How does a binder grip a surface where greasy side chains are mixed in with charged and polar ones? This site on a high-potential iron-sulfur protein from Gammaproteobacteria is made mostly of loops, with methionine, leucine, isoleucine and phenylalanine alongside lysines and glutamines. A partner has to cover the nonpolar parts while leaving the polar groups either paired or in water.

Target sequence: MPTRRNFLKTTAGLALIPLVNLPVTARAAEKVTEDDPTAMAMKYHHDATAAPRADKSGTAAADQFCHNCQFYTAADEGWGGCALFQNRLVAAEGWCIGWVPKAG

Starting nanobody (VHH) sequence: QVQLVESGGGLAKPGGSLRLSCVATGTDFIIIIMGWYRQAPGKDRELVAEIYDDGRTEYADSVKGRFTISRDDAKNAVYLQMSDLKSEDTAVYYCNILAIVRVGGRPTAGYYWGQGTRVTVSS

The predicted pose of the binder on its target:
């Protein structure tokens, strides 16, 4: 007996049988990787000290991190969602070129 | 959405010049990076030049000293002044931008490409 699972059954002439509802689980928030095409375009680094930061909006380059960015929302230890990356997880100590200080 | 309109491509002789232009149009966006990529027949697309919102520039080694990128944020435009053109500069040139776009007030990072403008350098 090979496999007994995941067999969708559809009967010919099925006007009386509704389409099979496949269970769909929402995927957990994905961590951004540094080689992701969007991450590369955004100059994203997990470690902000490796990133091409510059003084911006009254904040020194060395003080810019994801965790103090307007678009960041803390989630797991050391990680949070970034609105600019469709809420994928970025490192709290990371940085990207879209960095903007949190409003006051 | 943001649309990119490229112009300025065409035919040039070796040693000649061309100026590429790209204008971003659309609703409420802030452009972070503007740039030019190129793709020669049978080759991968490669970065030519990019310019940051703080004015910093990056160039491919093959074009340093010959090409100059600039941007005009009032017009949402990026330019590539190409001088001392060589046959190996023959390619389709693509404008590219990285922007923060507001759709219904929600900020989202957007990475947008033009459709390309052909540059041919030949005798």
């Amino acid at each position: 007996m090979p496999t007994r699972r995941n067999f969708l059954k559809t009967t010919a002439g099925l006007a009386l049988i509704p389409l099979v509802n496949l269970p769909v689980t929402a995927r957990a928030a994905e961590k951004v990787t540094e080689d992701d095409p969007t991450a590369m375009a955004m100059k994203y680094h997990h470690d902000a000290t490796a990133a091409p930061r510059a003084d911006k909006s009254g904040t020194a380059a060395a003080d810019q991190f994801c965790h103090n960015c307007q678009f960041y929302t803390a989630a797991d230890e050391g990680w949070g969602g970034c609105a600019l990356f469709q809420n994928r997880l970025v490192a709290a100590e990371g940085w990207c070129i879209g960095w903007v200080p949190k409003a006051g | 959405q943001v649309q990119l309109v490229e112009s300025g491509g065409g035919l040039a002789k070796p040693g000649g010049s061309l100026r590429l232009s790209c204008v971003a149009t659309g609703t409420d966006f802030i452009i972070i990076i503007m740039g030019w990529y190129r793709q020669a027949p049978g080759k991968d697309r490669e970065l030519v030049a990019e310019i940051y919102d703080d004015g910093r520039t990056e160039y491919a080694d093959s074009v340093k000293g010959r090409f100059t990128i600039s941007r005009d944020d009032a017009k949402n435009a990026v330019y590539l002044q190409m001088s001392d053109l060589k046959s190996e500069d023959t390619a389709v040139y693509y404008c590219n931008i990285l922007a923060i776009v507001r759709v219904g007030g929600r900020p989202t990072a957007g990475y947008y490409w033009g459709q390309g403008t052909r540059v041919t350098v030949s005798s």

All structures and binding outcomes here come from computation, not measurement. Each variant is built on the best design so far, called the reference, and compared with it. Substitutions are always in the binder, and residues are numbered sequentially along each chain, not by an antibody scheme.

## Variant 1: Position 53

What happens when D53->Y puts an aromatic ring in place of a CDR2 acid?

Prediction: The variant ranks worse. D53 only grazes the target's K56, and the tyrosine version cannot be placed reliably on the target. Losing a negative charge near that lysine may be the cost.

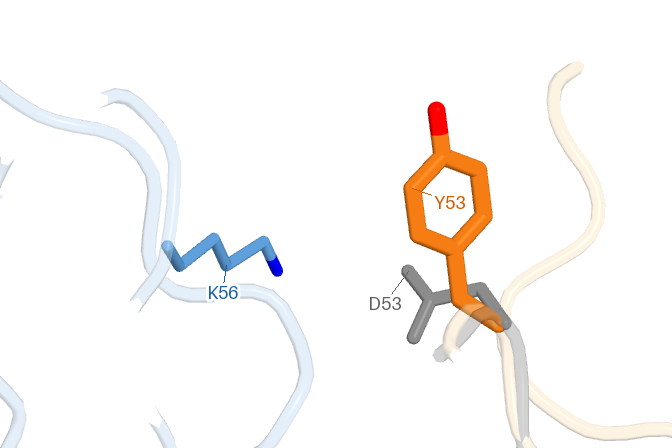
D53->Y overlaid on the reference pose near target K56, with the old side chain gray, the new one orange and target residues blue. The close-ups each come from a single predicted structure, whose polar contacts are dashed; the text goes by what most predictions agree on, which may be fewer bonds.

## Variant 2: Position 56

How does R56->I, also in CDR2, fare?

Prediction: It underperforms in silico. R56 donates a hydrogen bond to the backbone of target P52, which an isoleucine side chain cannot do. The variant's pose is uncertain, but in this setting there may be nothing to make up for that bond.

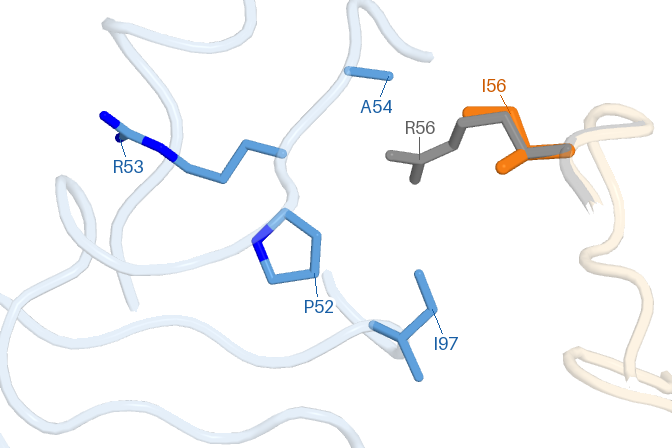
R56->I overlaid on the reference pose, with target P52, R53, A54 and I97.

## Variant 3: Threonine and arginine

What does Y52->T + T108->R do across CDR2 and CDR3?

Prediction: The pair is predicted to diminish binding. Y52 lies against target K43 and I97, while T108 just brushes target A83, L84 and Q86. No dependable pose emerges. Removing the ring is a plausible cause, though the substitutions are not tested separately.

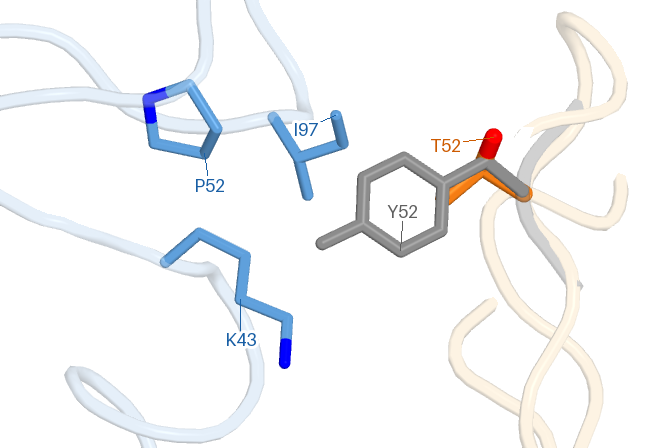
Y52->T overlaid on the reference pose, with target K43, P52 and I97.

## Variant 4: Proline and leucine

What about Y52->P + T108->L at the same positions?

Prediction: This ranks worse, with no clear binding geometry. Proline probably cannot cover target K43 and I97 as tyrosine does, and it may distort the CDR2 backbone. The leucine's share is unknown.

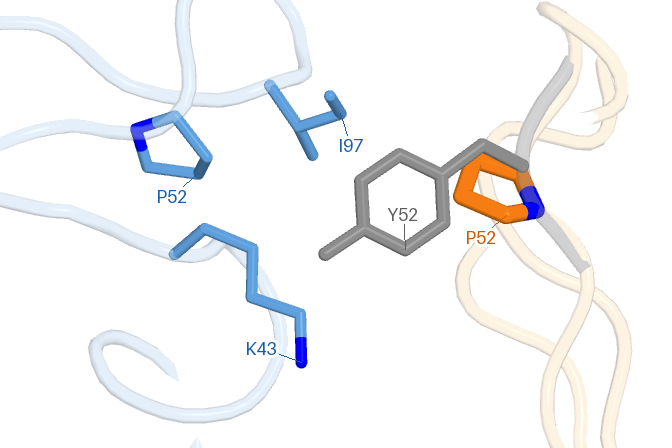
Y52->P overlaid on the reference pose, with target K43, P52 and I97.

## Variant 5: Positions 56 and 100

How does the design respond to R56->V + I100->Y?

Prediction: It underperforms in silico. Valine cannot keep the hydrogen bond to target P52. In CDR3, I100 rests on target F71 and L84, where a larger ring might be crowded. Without a reliable pose, either explanation remains possible.

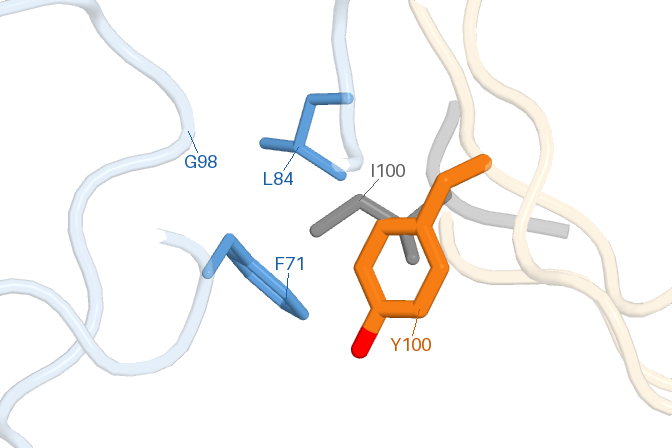
I100->Y overlaid on the reference pose, with target F71, L84 and G98.

## Variant 6: Threonine and histidine

Where does Y52->T + T108->H land?

Prediction: It ranks worse, and its placement is unresolved. Histidine replaces a threonine with little target contact. The feature shared with variants 3 and 4 is loss of the ring against target K43 and I97, which suggests that this ring matters.

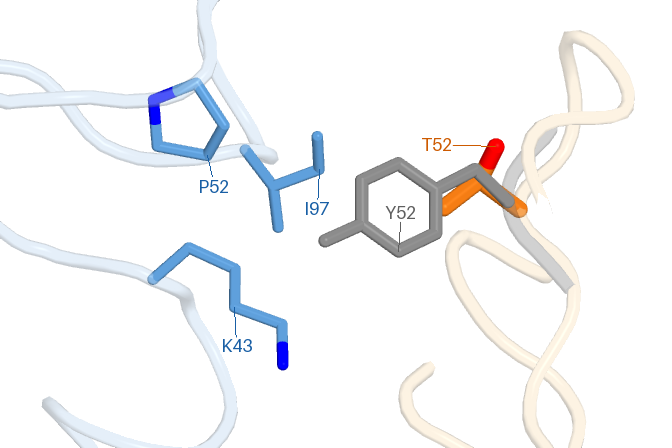
Y52->T overlaid on the reference pose beside target K43, P52 and I97.

## Variant 7: Position 111

What follows from Y111->P near the end of CDR3?

Prediction: The substitution is predicted to diminish binding. Y111 leans on A41 in a target helix, and the proline variant has no trustworthy pose. Proline offers less reach and no backbone NH, so both the contact and the loop's shape may suffer.

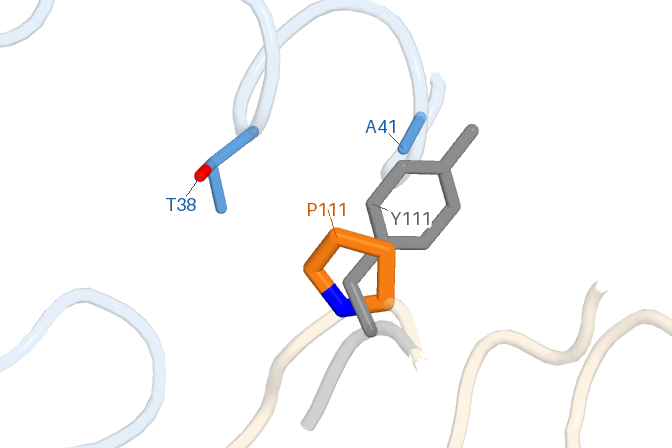
Y111->P overlaid on the reference pose, with target T38 and A41.

## Variant 8: Position 108

What does T108->Y do alone?

Prediction: It outperforms the starting design in silico and becomes the reference. Threonine skims target A83, L84 and Q86, and tyrosine skims only A83 and L84. These contacts do not explain the gain.

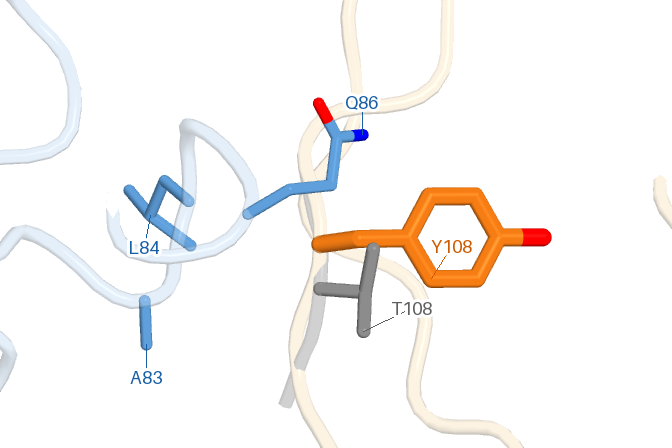
T108->Y with target A83, L84 and Q86.

## Variant 9: Positions 52 and 109

With Y108 in place, how does Y52->W + A109->P compare?

Prediction: It ranks better, and both substitutions are carried forward. W52 keeps target K43 and I97 and also reaches target P52. In CDR3, A109 touches target M42, whereas P109 touches both M42 and L84.

Nearby, binder P107 gains contact with target A83 and L84. Binder E50 loses its salt bridge to target K43, and binder I100 loses target F71. A broader ring and a stiffer loop may outweigh those losses, but neither substitution can be credited alone.

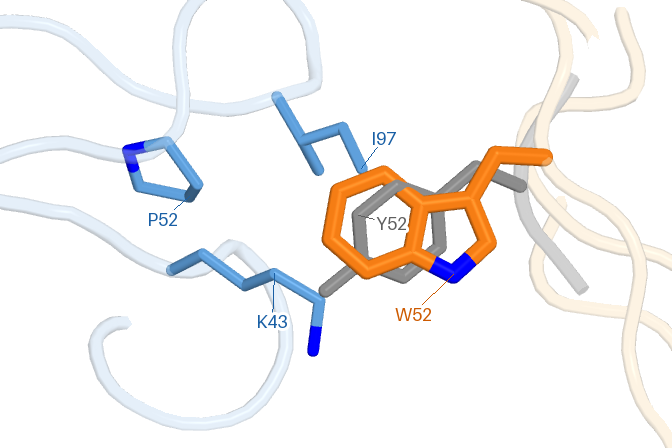
Y52->W with target K43, P52 and I97.

## Variant 10: Positions 100 and 107

What is the effect of I100->F + P107->V in CDR3?

Prediction: The variant ranks far worse. In the reference, I100 meets target L84, while P107 sits against target F71, A83 and L84 and makes a backbone hydrogen bond to Q86. The variant cannot be positioned with confidence. Both new residues are nonpolar, so shape is a likelier problem than polarity.

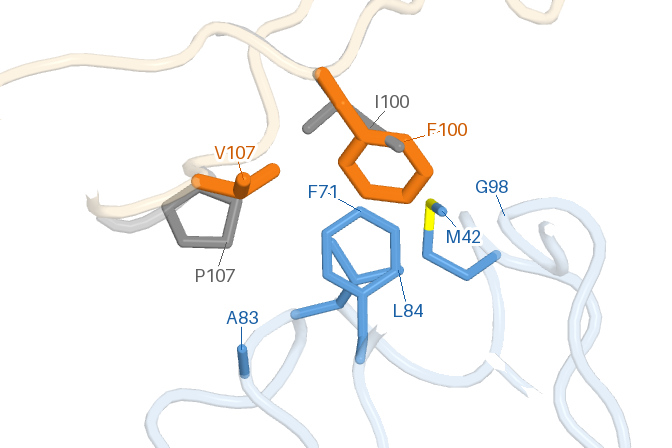
I100->F + P107->V overlaid on the reference pose, with target M42, F71, A83, L84 and G98.

## Variant 11: Positions 56 and 98

How do two conservative substitutions, R56->K + L98->V, perform together?

Prediction: They underperform by a wide margin in silico, leaving the pose in doubt. Lysine keeps the charge but may not reproduce arginine's hydrogen bond to target P52. In CDR3, valine is shorter than L98 and may fail to reach target M42.

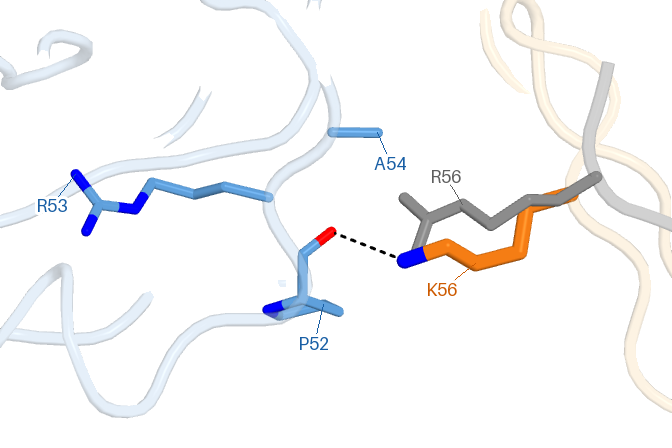
R56->K with target P52, R53 and A54.

## Variant 12: Phenylalanine at 53

What does D53->F do to the current reference?

Prediction: It is predicted to diminish binding sharply. D53 now forms a salt bridge with target K56, which phenylalanine cannot supply. No reliable pose is available, but this result and variant 1 both point to a preference for the acid over a ring.

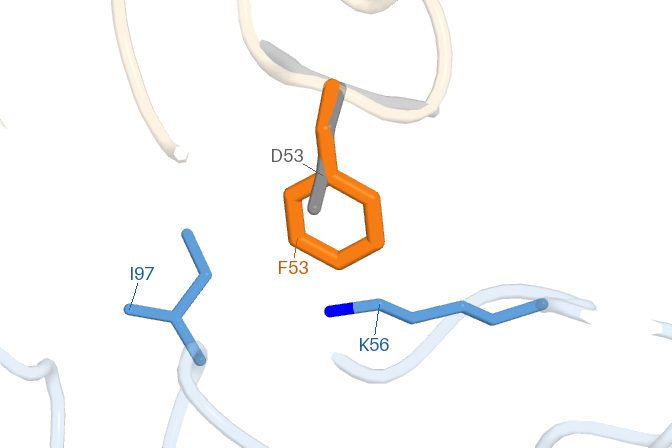
D53->F overlaid on the reference pose, with target K56 and I97.

## Variant 13: Positions 32 and 56

How does I32->L + R56->I fare across CDR1 and CDR2?

Prediction: The pair is predicted to boost binding and becomes the reference. I32 contacts only target I97, while L32, branching farther from the backbone, also reaches M42 and G98. I56 trades the hydrogen bond to target P52 for nonpolar contact with target A54, and binder L98 picks up target A41.

R56->I alone ranks worse in variant 2. The leucine may compensate for it here, or the intervening substitutions may have changed what suits position 56.

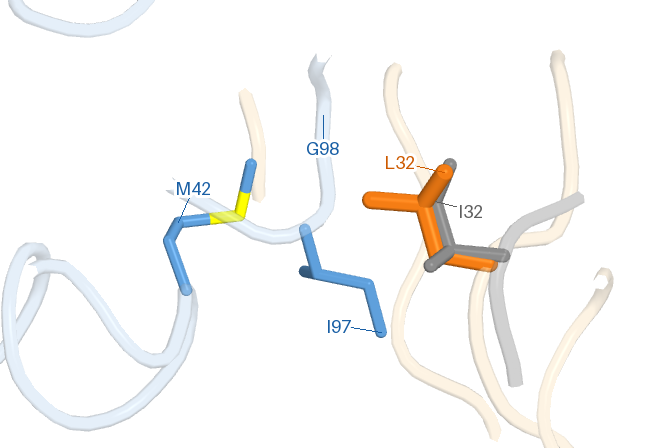
I32->L with target M42, I97 and G98.

## Variant 14: Positions 32 and 54

What happens with L32->I + D54->N, which restores isoleucine and neutralizes a CDR2 acid?

Prediction: It ranks about the same, so the reference stays. I32 retreats to target I97 alone, and binder L98 loses target A41. N54 keeps target A54 and adds K56, against which binder D53 also settles. These gains and losses may cancel.

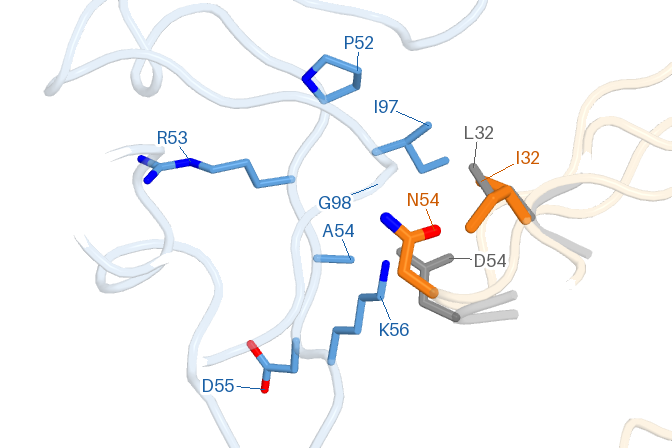
L32->I + D54->N with target residues including A54, K56, I97 and G98.

## Variant 15: Position 106

How does R106->K in CDR3 compare?

Prediction: Predicted binding is essentially unchanged, and the substitution is not kept. Arginine only just reaches target N87, and lysine has no persistent contact. Swapping one positive side chain for another at the rim seems to matter little.

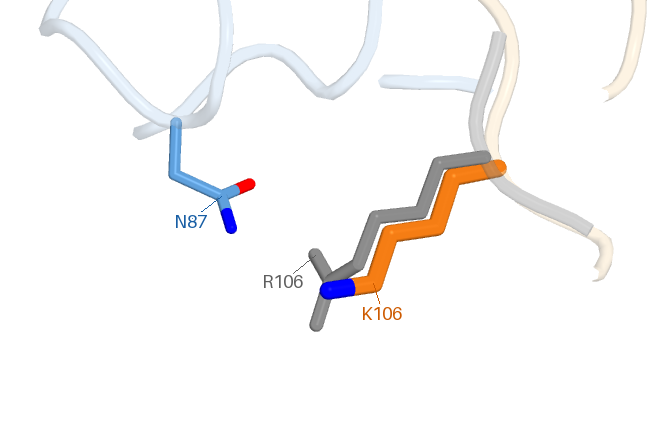
R106->K with target N87.

## Variant 16: Positions 98 and 106

What does L98->I + R106->K produce?

Prediction: The variant ranks worse. I98 retains target A41 but loses M42, and K106 again has no steady partner. Binder P107 loses its hydrogen bond to target Q86. New contacts from binder I33 and E50 to target K43, the latter a salt bridge, and from binder I100 to target F71 do not appear to compensate. Since R106->K alone is neutral, the altered branching at 98 is the likely cause.

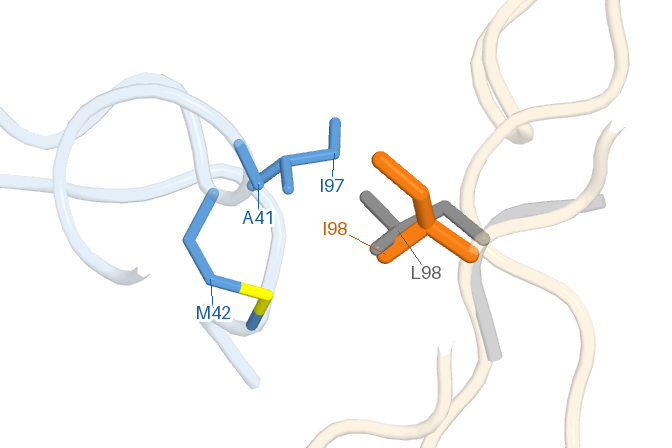
L98->I with target A41, M42 and I97.

## Variant 17: Position 107

What changes with P107->Y?

Prediction: It performs on a par with the reference in silico and is not adopted. Y107 preserves contact with target F71 and L84 and the backbone hydrogen bond to Q86, but drops A83. Binder I100 gains target M42 as P109 loses target L84. Either ring can apparently serve this patch.

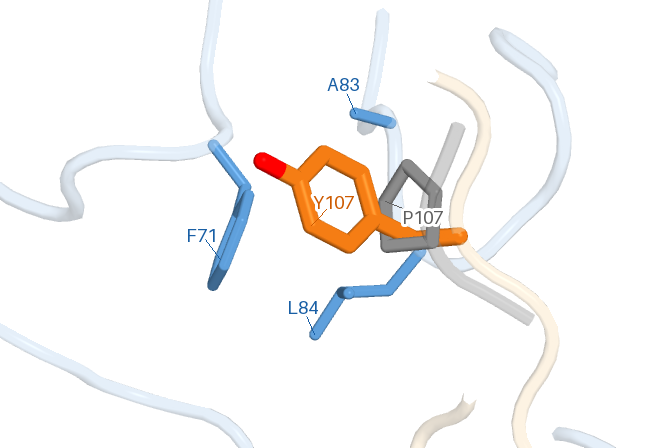
P107->Y with target F71, A83 and L84.

## Variant 18: Positions 52 and 53

How does W52->Y + D53->Y fare?

Prediction: It ranks far worse, with no credible pose. The variant shrinks the ring that covers target K43, P52 and I97 and removes the acid paired with target K56. Both may contribute, though only D53->Y has also underperformed alone.

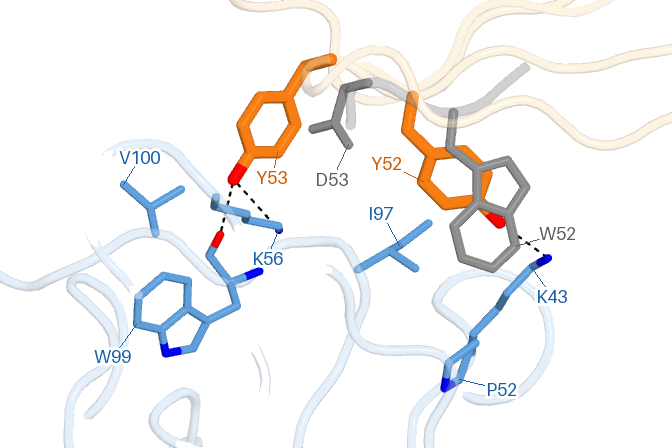
W52->Y + D53->Y overlaid on the reference pose, with target residues including K43, P52, K56 and I97.

## What the target wants

The best design is variant 13, which ranks far better than the start and has a confidently modelled interface. It carries I32->L + Y52->W + R56->I + T108->Y + A109->P.

Final sequence: QVQLVESGGGLAKPGGSLRLSCVATGTDFIILIMGWYRQAPGKDRELVAEIWDDGITEYADSVKGRFTISRDDAKNAVYLQMSDLKSEDTAVYYCNILAIVRVGGRPYPGYYWGQGTRVTVSS

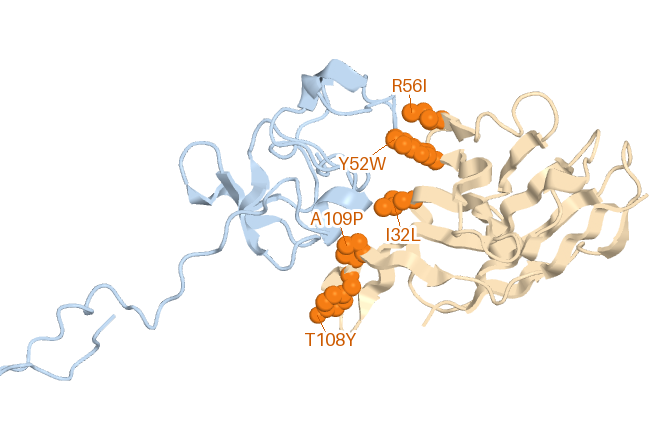
The final complex, with the target pale blue, the binder pale orange and side chains that differ from the start as orange spheres.

The predictions favor broad nonpolar coverage with a well-placed charge. In CDR2, that means a large aromatic at 52 over target K43, P52 and I97, and an aspartate at 53 for target K56. Binder D54 and I56 meet target A54, although the value of I56 may depend on context. In CDR1, the aliphatic L32 and I33 cover target I97.

In CDR3, the predictions favor leucine at 98 against target A41 and M42, with Y111 also on A41. Binder I100, P107 and P109 gather around target L84, and position 107 accepts proline or tyrosine, both keeping the backbone hydrogen bond to target Q86. Tyrosine is preferred to threonine at 108 and rests on Q86 in the final model.

The predictions argue against aromatics at 53, proline at 111 and, less directly, beta-branched residues at 98. Small residues at 52 and the combination I100->F + P107->V also look worth avoiding, though that evidence comes only from paired substitutions.